Edits to a minibinder against chorismate mutase

The binder covers a largely helical surface of chorismate mutase, where a phenylalanine and a nearby loop tryptophan form an aromatic patch, accompanied by aliphatic and charged side chains. The binder has 76 residues and meets this surface with its second and third helices. Nothing here rests on measurement: all structures and effects on binding are computed predictions.

Target sequence: MSRLTMQTVASLPQDFPRADLVREVLSNYEMCSELVAQIVAEVRKEQLRSPLISTPEIVEMRLDLARRFGWGCFPGELEWIFRNVVRELGCDMPSSLVP

Starting binder sequence: PPSPAEAIRRARGKYDAFLRELAARKGELSLEEIDRAADEVHAEVSAELRAAGVSEQEQRKIDRRFTINLLKVLSQ

Computed backbone of the complex, before any changes:
Amino acid sequence: MSRLTMQTVASLPQDFPRADLVREVLSNYEMCSELVAQIVAEVRKEQLRSPLISTPEIVEMRLDLARRFGWGCFPGELEWIFRNVVRELGCDMPSSLVP
Amino acid sequence: PPSPAEAIRRARGKYDAFLRELAARKGELSLEEIDRAADEVHAEVSAELRAAGVSEQEQRKIDRRFTINLLKVLSQ
């Protein structure tokens, strides 16, 4: 897969067609956002089910699963997803989620 | 010979069947057994999609949907 950075994309000539690239980026963003919402909901459900397990630990368990089964997600997408899960929950950053 | 559209339908069907069976048997399987079984169905689907000429973009969409649904089943 060709890799483009935001800086590279911004430097493309204005007359170069970008519609397909933009649609792909938006599609990826939508799917990642869906996963954020789903994981937040799943963590909140698990907090009720397992009240003695800390929120960061529950998030860490979900991150481990996503790393195992995230075939369609780029590593940067998984990192973005879980940073947003943490932000939404207002919890401490799990230790394996590296800046 | 399977067209890209036929391969996509079969792939979705295989993933859906796997998820249904997993949901029914989740308490019977260890994470390692689930990992191995999921890897097997993913490898099979990937090979079939590739052989039918399905684009990498479309393969990623199918796999992302599978990831979403699998994580949901595992969280039940």
């Amino acid at each position: 897969m060709s890799r483009l950075t935001m800086q590279t994309v911004a430097s493309l000539p204005q007359d170069f067609p970008r519609a397909d690239l933009v649609r792909e980026v938006l599609s990826n963003y939508e799917m990642c956002s869906e996963l954020v919402a789903q994981i937040v909901a799943e963590v909140r459900k698990e907090q009720l089910r397992s009240p003695l397990i800390s929120t960061p630990e529950i998030v860490e368990m979900r991150l481990d699963l996503a790393r195992r089964f995230g075939w369609g997600c780029f590593p940067g997408e998984l990192e973005w997803i879980f940073r947003n899960v943490v932000r939404e929950l207002g919890c401490d950053m799990p230790s394996s989620l590296v800046p | 010979p399977p067209s890209p559209a036929e391969a996509i339908r079969r792939a979705r069907g295989k993933y859906d069947a796997f998820l249904r069976e997993l949901a029914a048997r989740k308490g019977e399987l260890s994470l390692e057994e689930i990992d191995r079984a999921a890897d097997e169905v993913h490898a099979e689907v990937s090979a079939e999609l590739r052989a039918a000429g399905v684009s990498e973009q479309e393969q990623r969409k199918i796999d992302r949907r599978f990831t979403i649904n699998l994580l949901k089943v595992l969280s039940q």

Each variant is made from, and compared with, the baseline, meaning the best design up to that point. All edits are in the binder.

The first variant is F66Y/L74A, in helix 3, where F66 lies against target W71 and L74 against target L65 and F69. Predicted affinity decreases sharply, and the binder can no longer be placed reliably. The added hydroxyl or the shortened side chain could disturb nonpolar packing, but their effects are not separated.

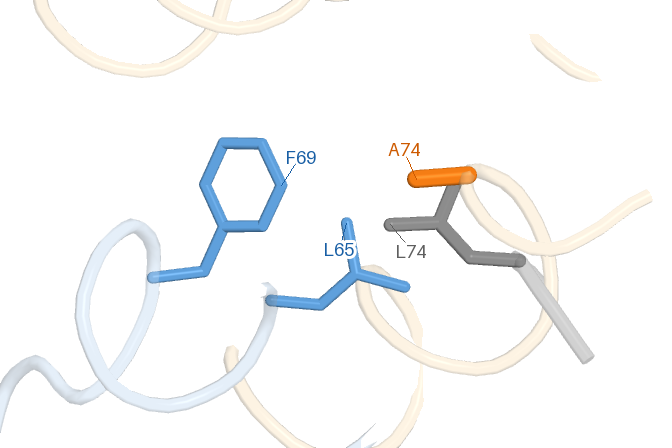
L74A beside target L65 and F69, with the old side chain gray, the new one orange and target residues blue. Throughout, dashed lines are the polar contacts of just the one model drawn; the discussion ignores those that don't recur across predictions.

Q57H/Q76D changes a helix 3 glutamine resting on target E24 and the terminal glutamine, which only grazes target K45 and R49. The pair is predicted to boost binding and becomes the baseline. H57 adds a hydrogen bond to target E24, and D76 forms a salt bridge with target K45. Either polar pairing, or both, may account for the gain.

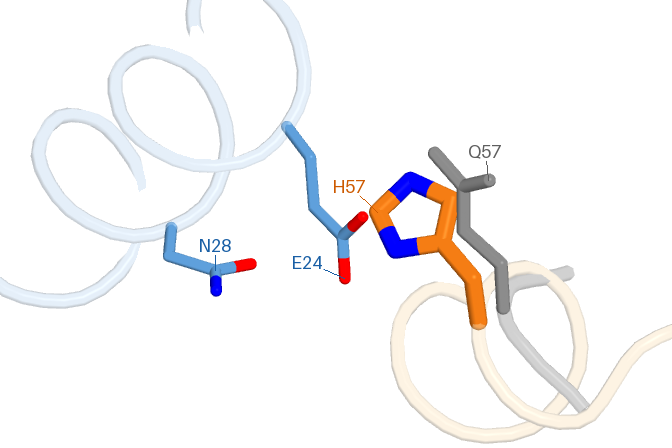
Q57H beside target E24 and N28.

L71R replaces a helix 3 leucine that sits against target L65 and A66. It is predicted to diminish binding greatly. No dependable complex emerges, plausibly because a long, charged side chain is a poor match for this nonpolar spot.

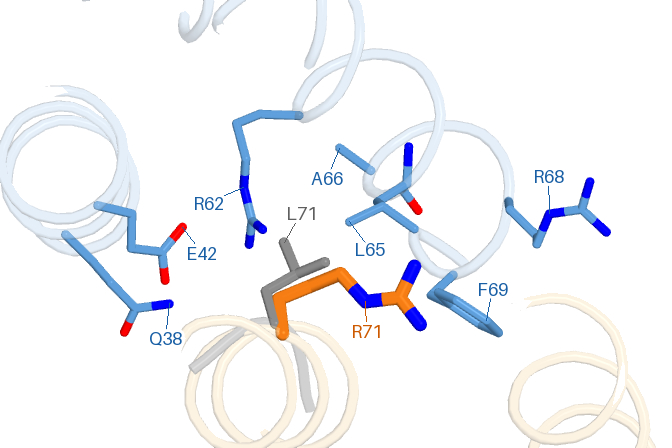
L71R overlaid on the baseline pose, near target R62, L65, A66 and F69.

R65N/F66M alters neighbors in helix 3: R65 touches target M31 and forms a salt bridge with target E34, while F66 meets target W71. Predicted affinity decreases steeply. M66 still reaches the tryptophan, but N65 has no stable partner, and binder H42 and I68 lose hydrogen bonds. The missing charge pair is a likely cause, although this variant alone cannot establish that.

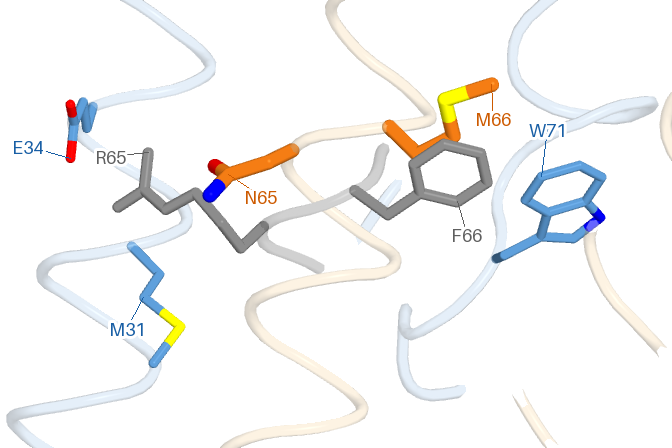
R65N/F66M with target M31, E34 and W71.

D63T/R65Y replaces the same arginine along with D63, a helix 3 residue lying against target W71. The decrease in predicted affinity is large, and the bound arrangement becomes uncertain. Tyrosine cannot form the salt bridge to target E34, though the threonine may also contribute.

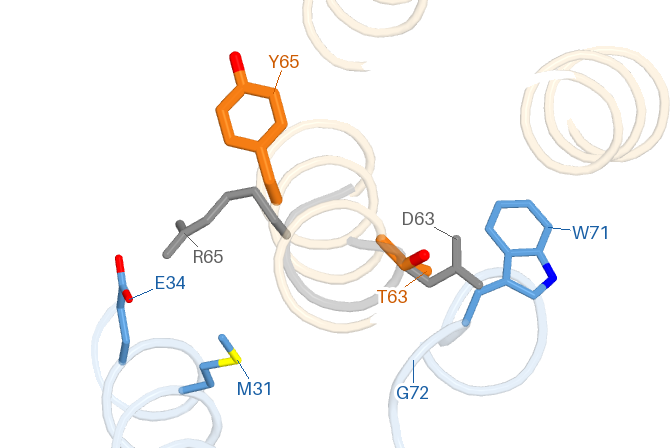
D63T/R65Y with target M31, E34, W71 and G72.

A38L enlarges a helix 2 alanine that contacts target F69 and W71. The edit is predicted to diminish binding severely, leaving no well-defined complex. The alanine probably sits so close to the two rings that leucine has no room.

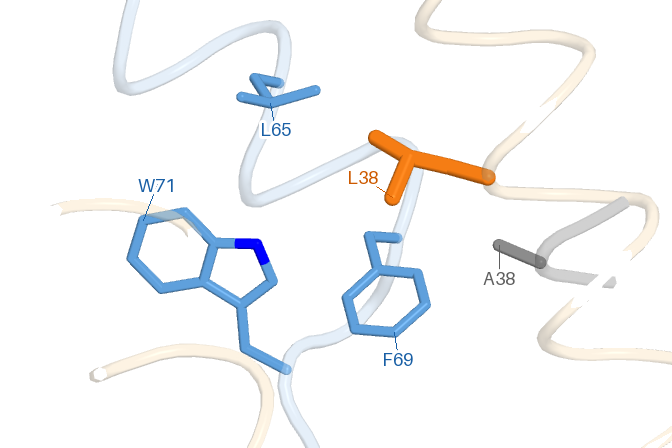
A38L near target L65, F69 and W71.

R65M changes only the arginine that contacts target M31 and E34. Predicted affinity decreases greatly, and the binder's position is unresolved. Methionine is long and flexible but uncharged, so the positive charge appears to be what matters, consistent with both earlier replacements.

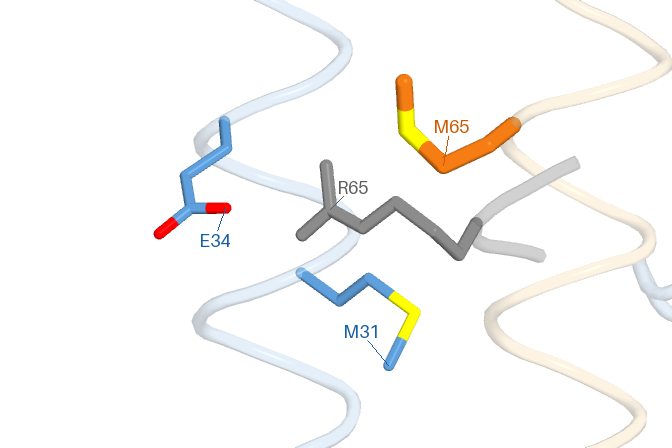
R65M beside target M31 and E34.

H42Y replaces a helix 2 histidine that both touches target W71 and hydrogen bonds to it. This is predicted to diminish binding markedly. There is no trustworthy structure to inspect, but the larger ring may crowd the tryptophan.

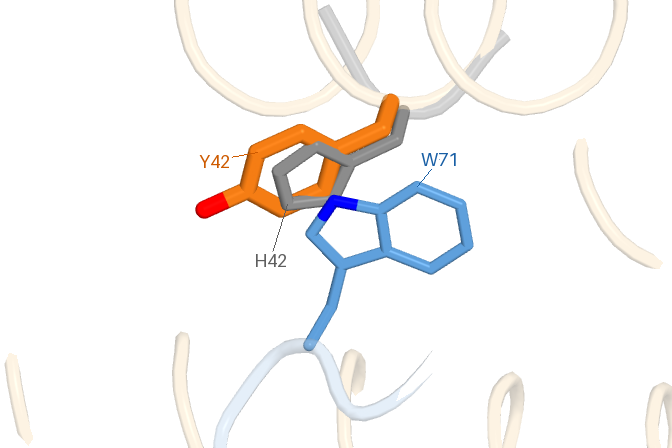
H42Y beside target W71.

F66M, now on its own, exchanges the ring lying against target W71 for a flexible thioether. Predicted affinity is essentially unchanged, and the edit is not kept. M66 maintains the contact, although binder H42 loses its hydrogen bond to that tryptophan and binder L70 no longer touches it. An aromatic ring seems dispensable here, which points to R65N as the main liability in R65N/F66M.

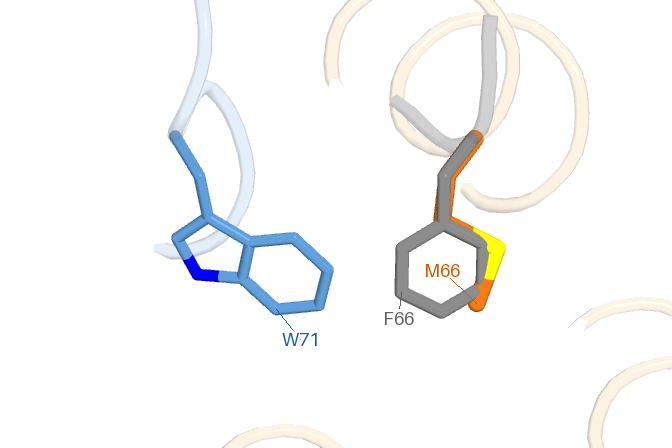
F66M beside target W71.

D35E lengthens a helix 2 aspartate that forms a salt bridge with target R68 and touches target F69. Predicted affinity increases, and the edit joins the baseline. E35 keeps both interactions and also lies along target R68, while binder D39 gains a hydrogen bond to target W71. The extra methylene probably improves packing without sacrificing the charge pair.

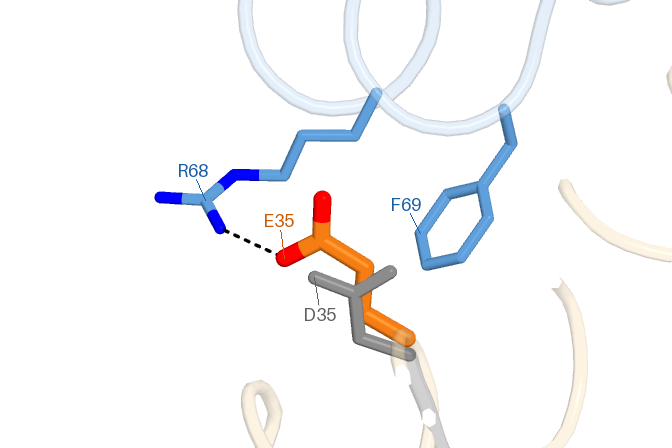
D35E with target R68 and F69.

S75E changes a serine at the end of helix 3 that rests against target E42 and hydrogen bonds through its backbone to target R49. It is predicted to diminish binding strongly, with no clear docking arrangement. Repulsion between the new carboxylate and target E42 is a reasonable explanation, as is added bulk.

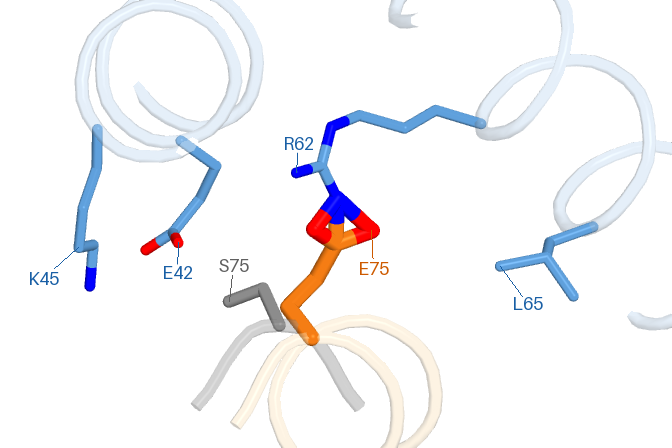
S75E near target E42, K45, R62 and L65.

H57K/L70G edits two helix 3 residues, with H57 touching target E24 and L70 lying across target F69 and W71. Predicted affinity decreases sharply, and the modelled placement is unreliable. Glycine removes a nonpolar side chain and tends to destabilize helices, but an effect of the lysine cannot be excluded.

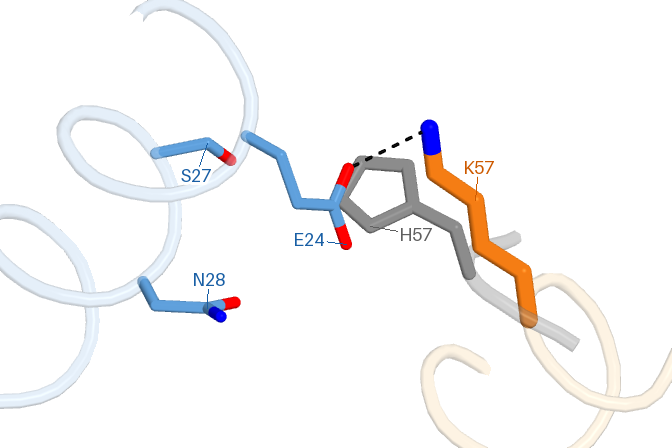
H57K near target E24, S27 and N28.

R64H replaces a helix 3 arginine that touches target M31, hydrogen bonds to target N28 and the backbone of target G72, and forms a salt bridge with target E77. The edit is predicted to boost binding and is carried forward. H64 hydrogen bonds to the backbone of target M31 and nestles against target M31 and L35. Binder R60 takes over the bridge to target E77, and binder K61 replaces binder R65 against target M31, while binder H42 loses its hydrogen bond. The compact ring may suit this partly nonpolar site better, with a neighboring arginine supplying the charge.

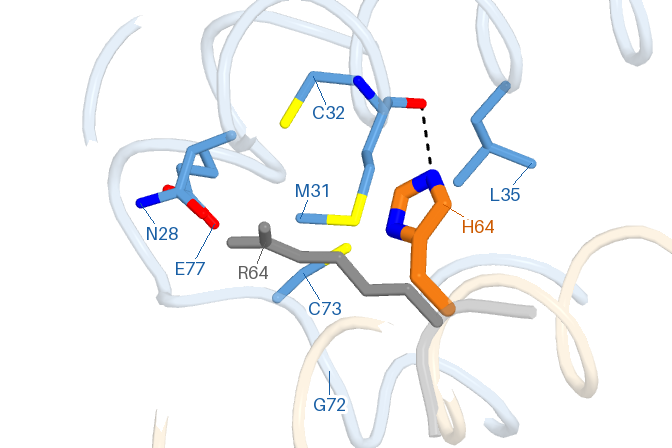
R64H among target N28, M31, L35, G72 and E77.

L70I swaps the leucine against target F69 and W71 for its isomer. Predicted affinity holds about level, so the baseline keeps leucine. I70 contacts both rings, suggesting that either branching pattern fits.

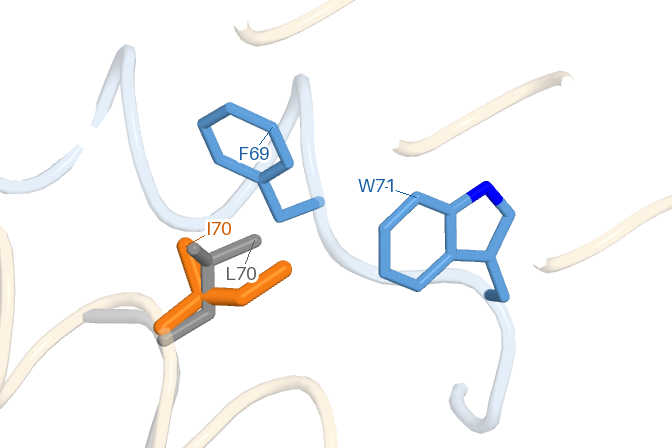
L70I with target F69 and W71.

D39N neutralizes a helix 2 aspartate that, in the current baseline, forms a salt bridge with target R68. Predicted binding is about the same, and the edit is not adopted. N39 hydrogen bonds to target W71 instead, so one polar contact may compensate for the other.

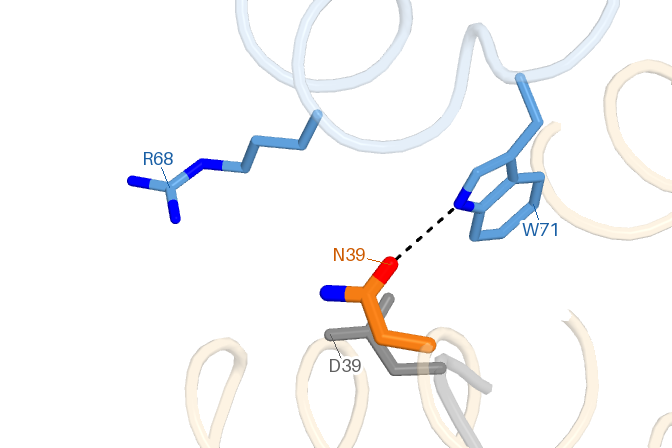
D39N with target R68 and W71.

D39Q/I68L replaces that same partner of target R68 together with a helix 3 isoleucine touching target E34 and L35. Predicted affinity is little changed, and the baseline stands. Q39 hydrogen bonds to target W71, while L68 keeps the old contacts and adds packing and a backbone hydrogen bond with target Q38. Both edits appear tolerated, although opposing effects could cancel.

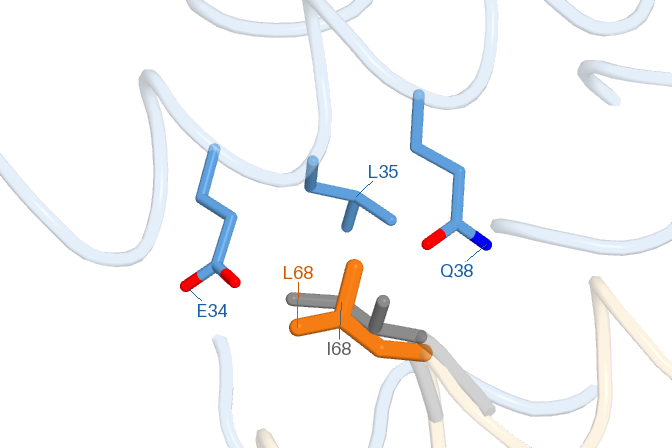
I68L beside target E34, L35 and Q38.

I68F puts an aromatic ring in place of the isoleucine against target E34 and L35. It is predicted to diminish binding greatly. F68 reaches target L35, I39 and L78, but binder R65 loses its salt bridge to target E34, and binder R60 its hydrogen bond to the backbone of target G72. Accommodating the ring seems to shift the helix at the expense of these polar contacts.

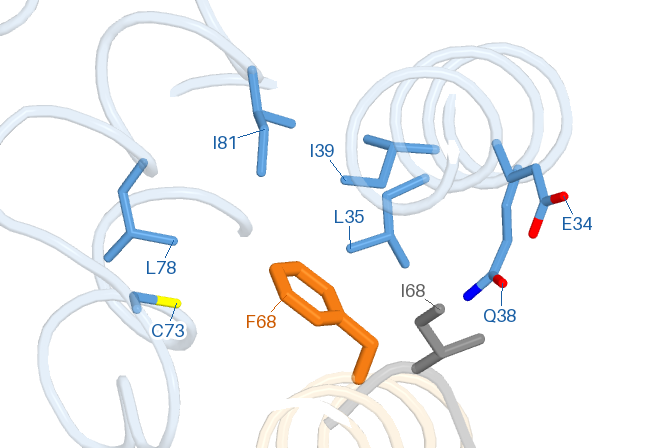
I68F among target E34, L35, Q38, I39 and L78.

D63N/L70Y changes two residues that touch target W71, with L70 also meeting target F69. Predicted affinity decreases by a wide margin. Both new side chains keep those partners, and new hydrogen bonds form to target W71, yet binder A38 and L74 lose contact with target F69 and binder E35 no longer lies along target R68. The bulkier tyrosine may wedge the surfaces apart, though its effect is not isolated.

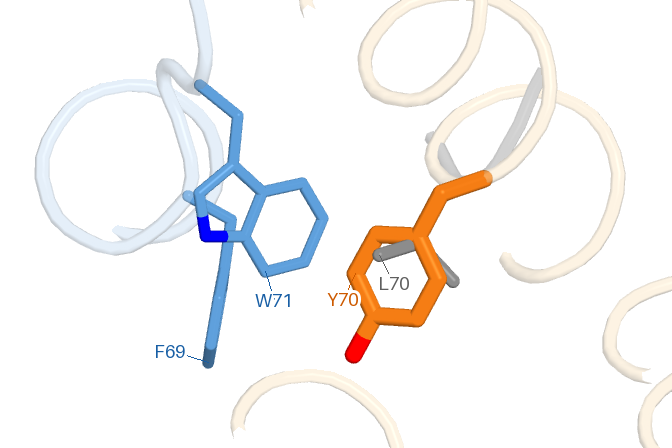
L70Y with target F69 and W71.

L70N substitutes a polar side chain of similar size for the leucine on target F69 and W71. The edit is predicted to diminish binding severely. N70 retains only the contact with target F69, and an amide is probably costly to bury against this aromatic patch.

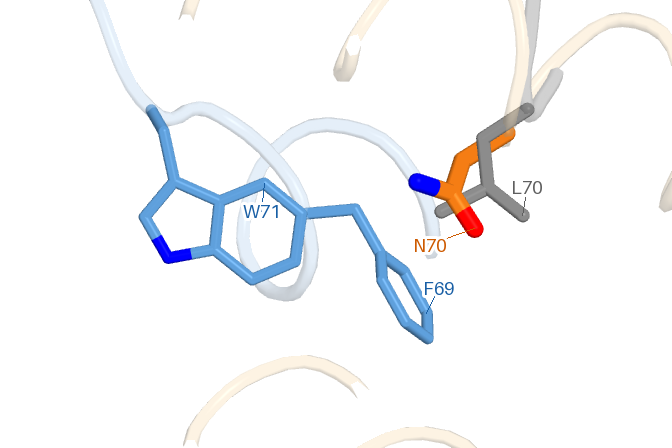
L70N with target F69 and W71.

The best design overall is D35E/Q57H/R64H/Q76D, with a large increase in predicted affinity over the starting binder and a confidently modelled interface.

Final binder sequence: PPSPAEAIRRARGKYDAFLRELAARKGELSLEEIERAADEVHAEVSAELRAAGVSEHEQRKIDHRFTINLLKVLSD

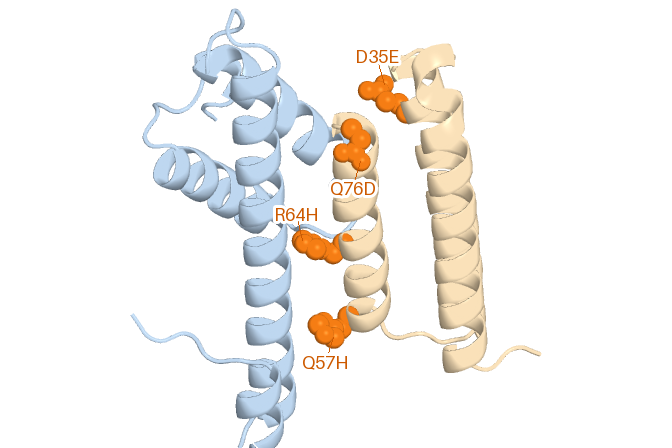
The final complex, with the target pale blue, the binder pale orange and side chains that differ from the start as orange spheres.

The predictions favor a binder that fits closely around target L65, F69 and W71. On the binder, this means a small residue at 38, histidine rather than tyrosine at 42, phenylalanine or methionine at 66, leucine or isoleucine at 70, and leucine at 71. Leucine at 74 may also help, though it is changed only in a pair. Against target M31 and L35, they favor histidine at binder position 64 and a medium-sized aliphatic residue at 68.

Around these contacts, the predictions favor complementary charges: arginine at binder position 65 for target E34, and glutamate at 35 for target R68. Histidine at 57 and aspartate at 76, facing target E24 and K45, are supported only jointly, while position 39 accepts an acid or an amide. The changes to avoid are added bulk at 38 or 42, an aromatic ring at 68, polar or charged side chains at 70 or 71, loss of the positive charge at 65, and glutamate at 75 beside target E42.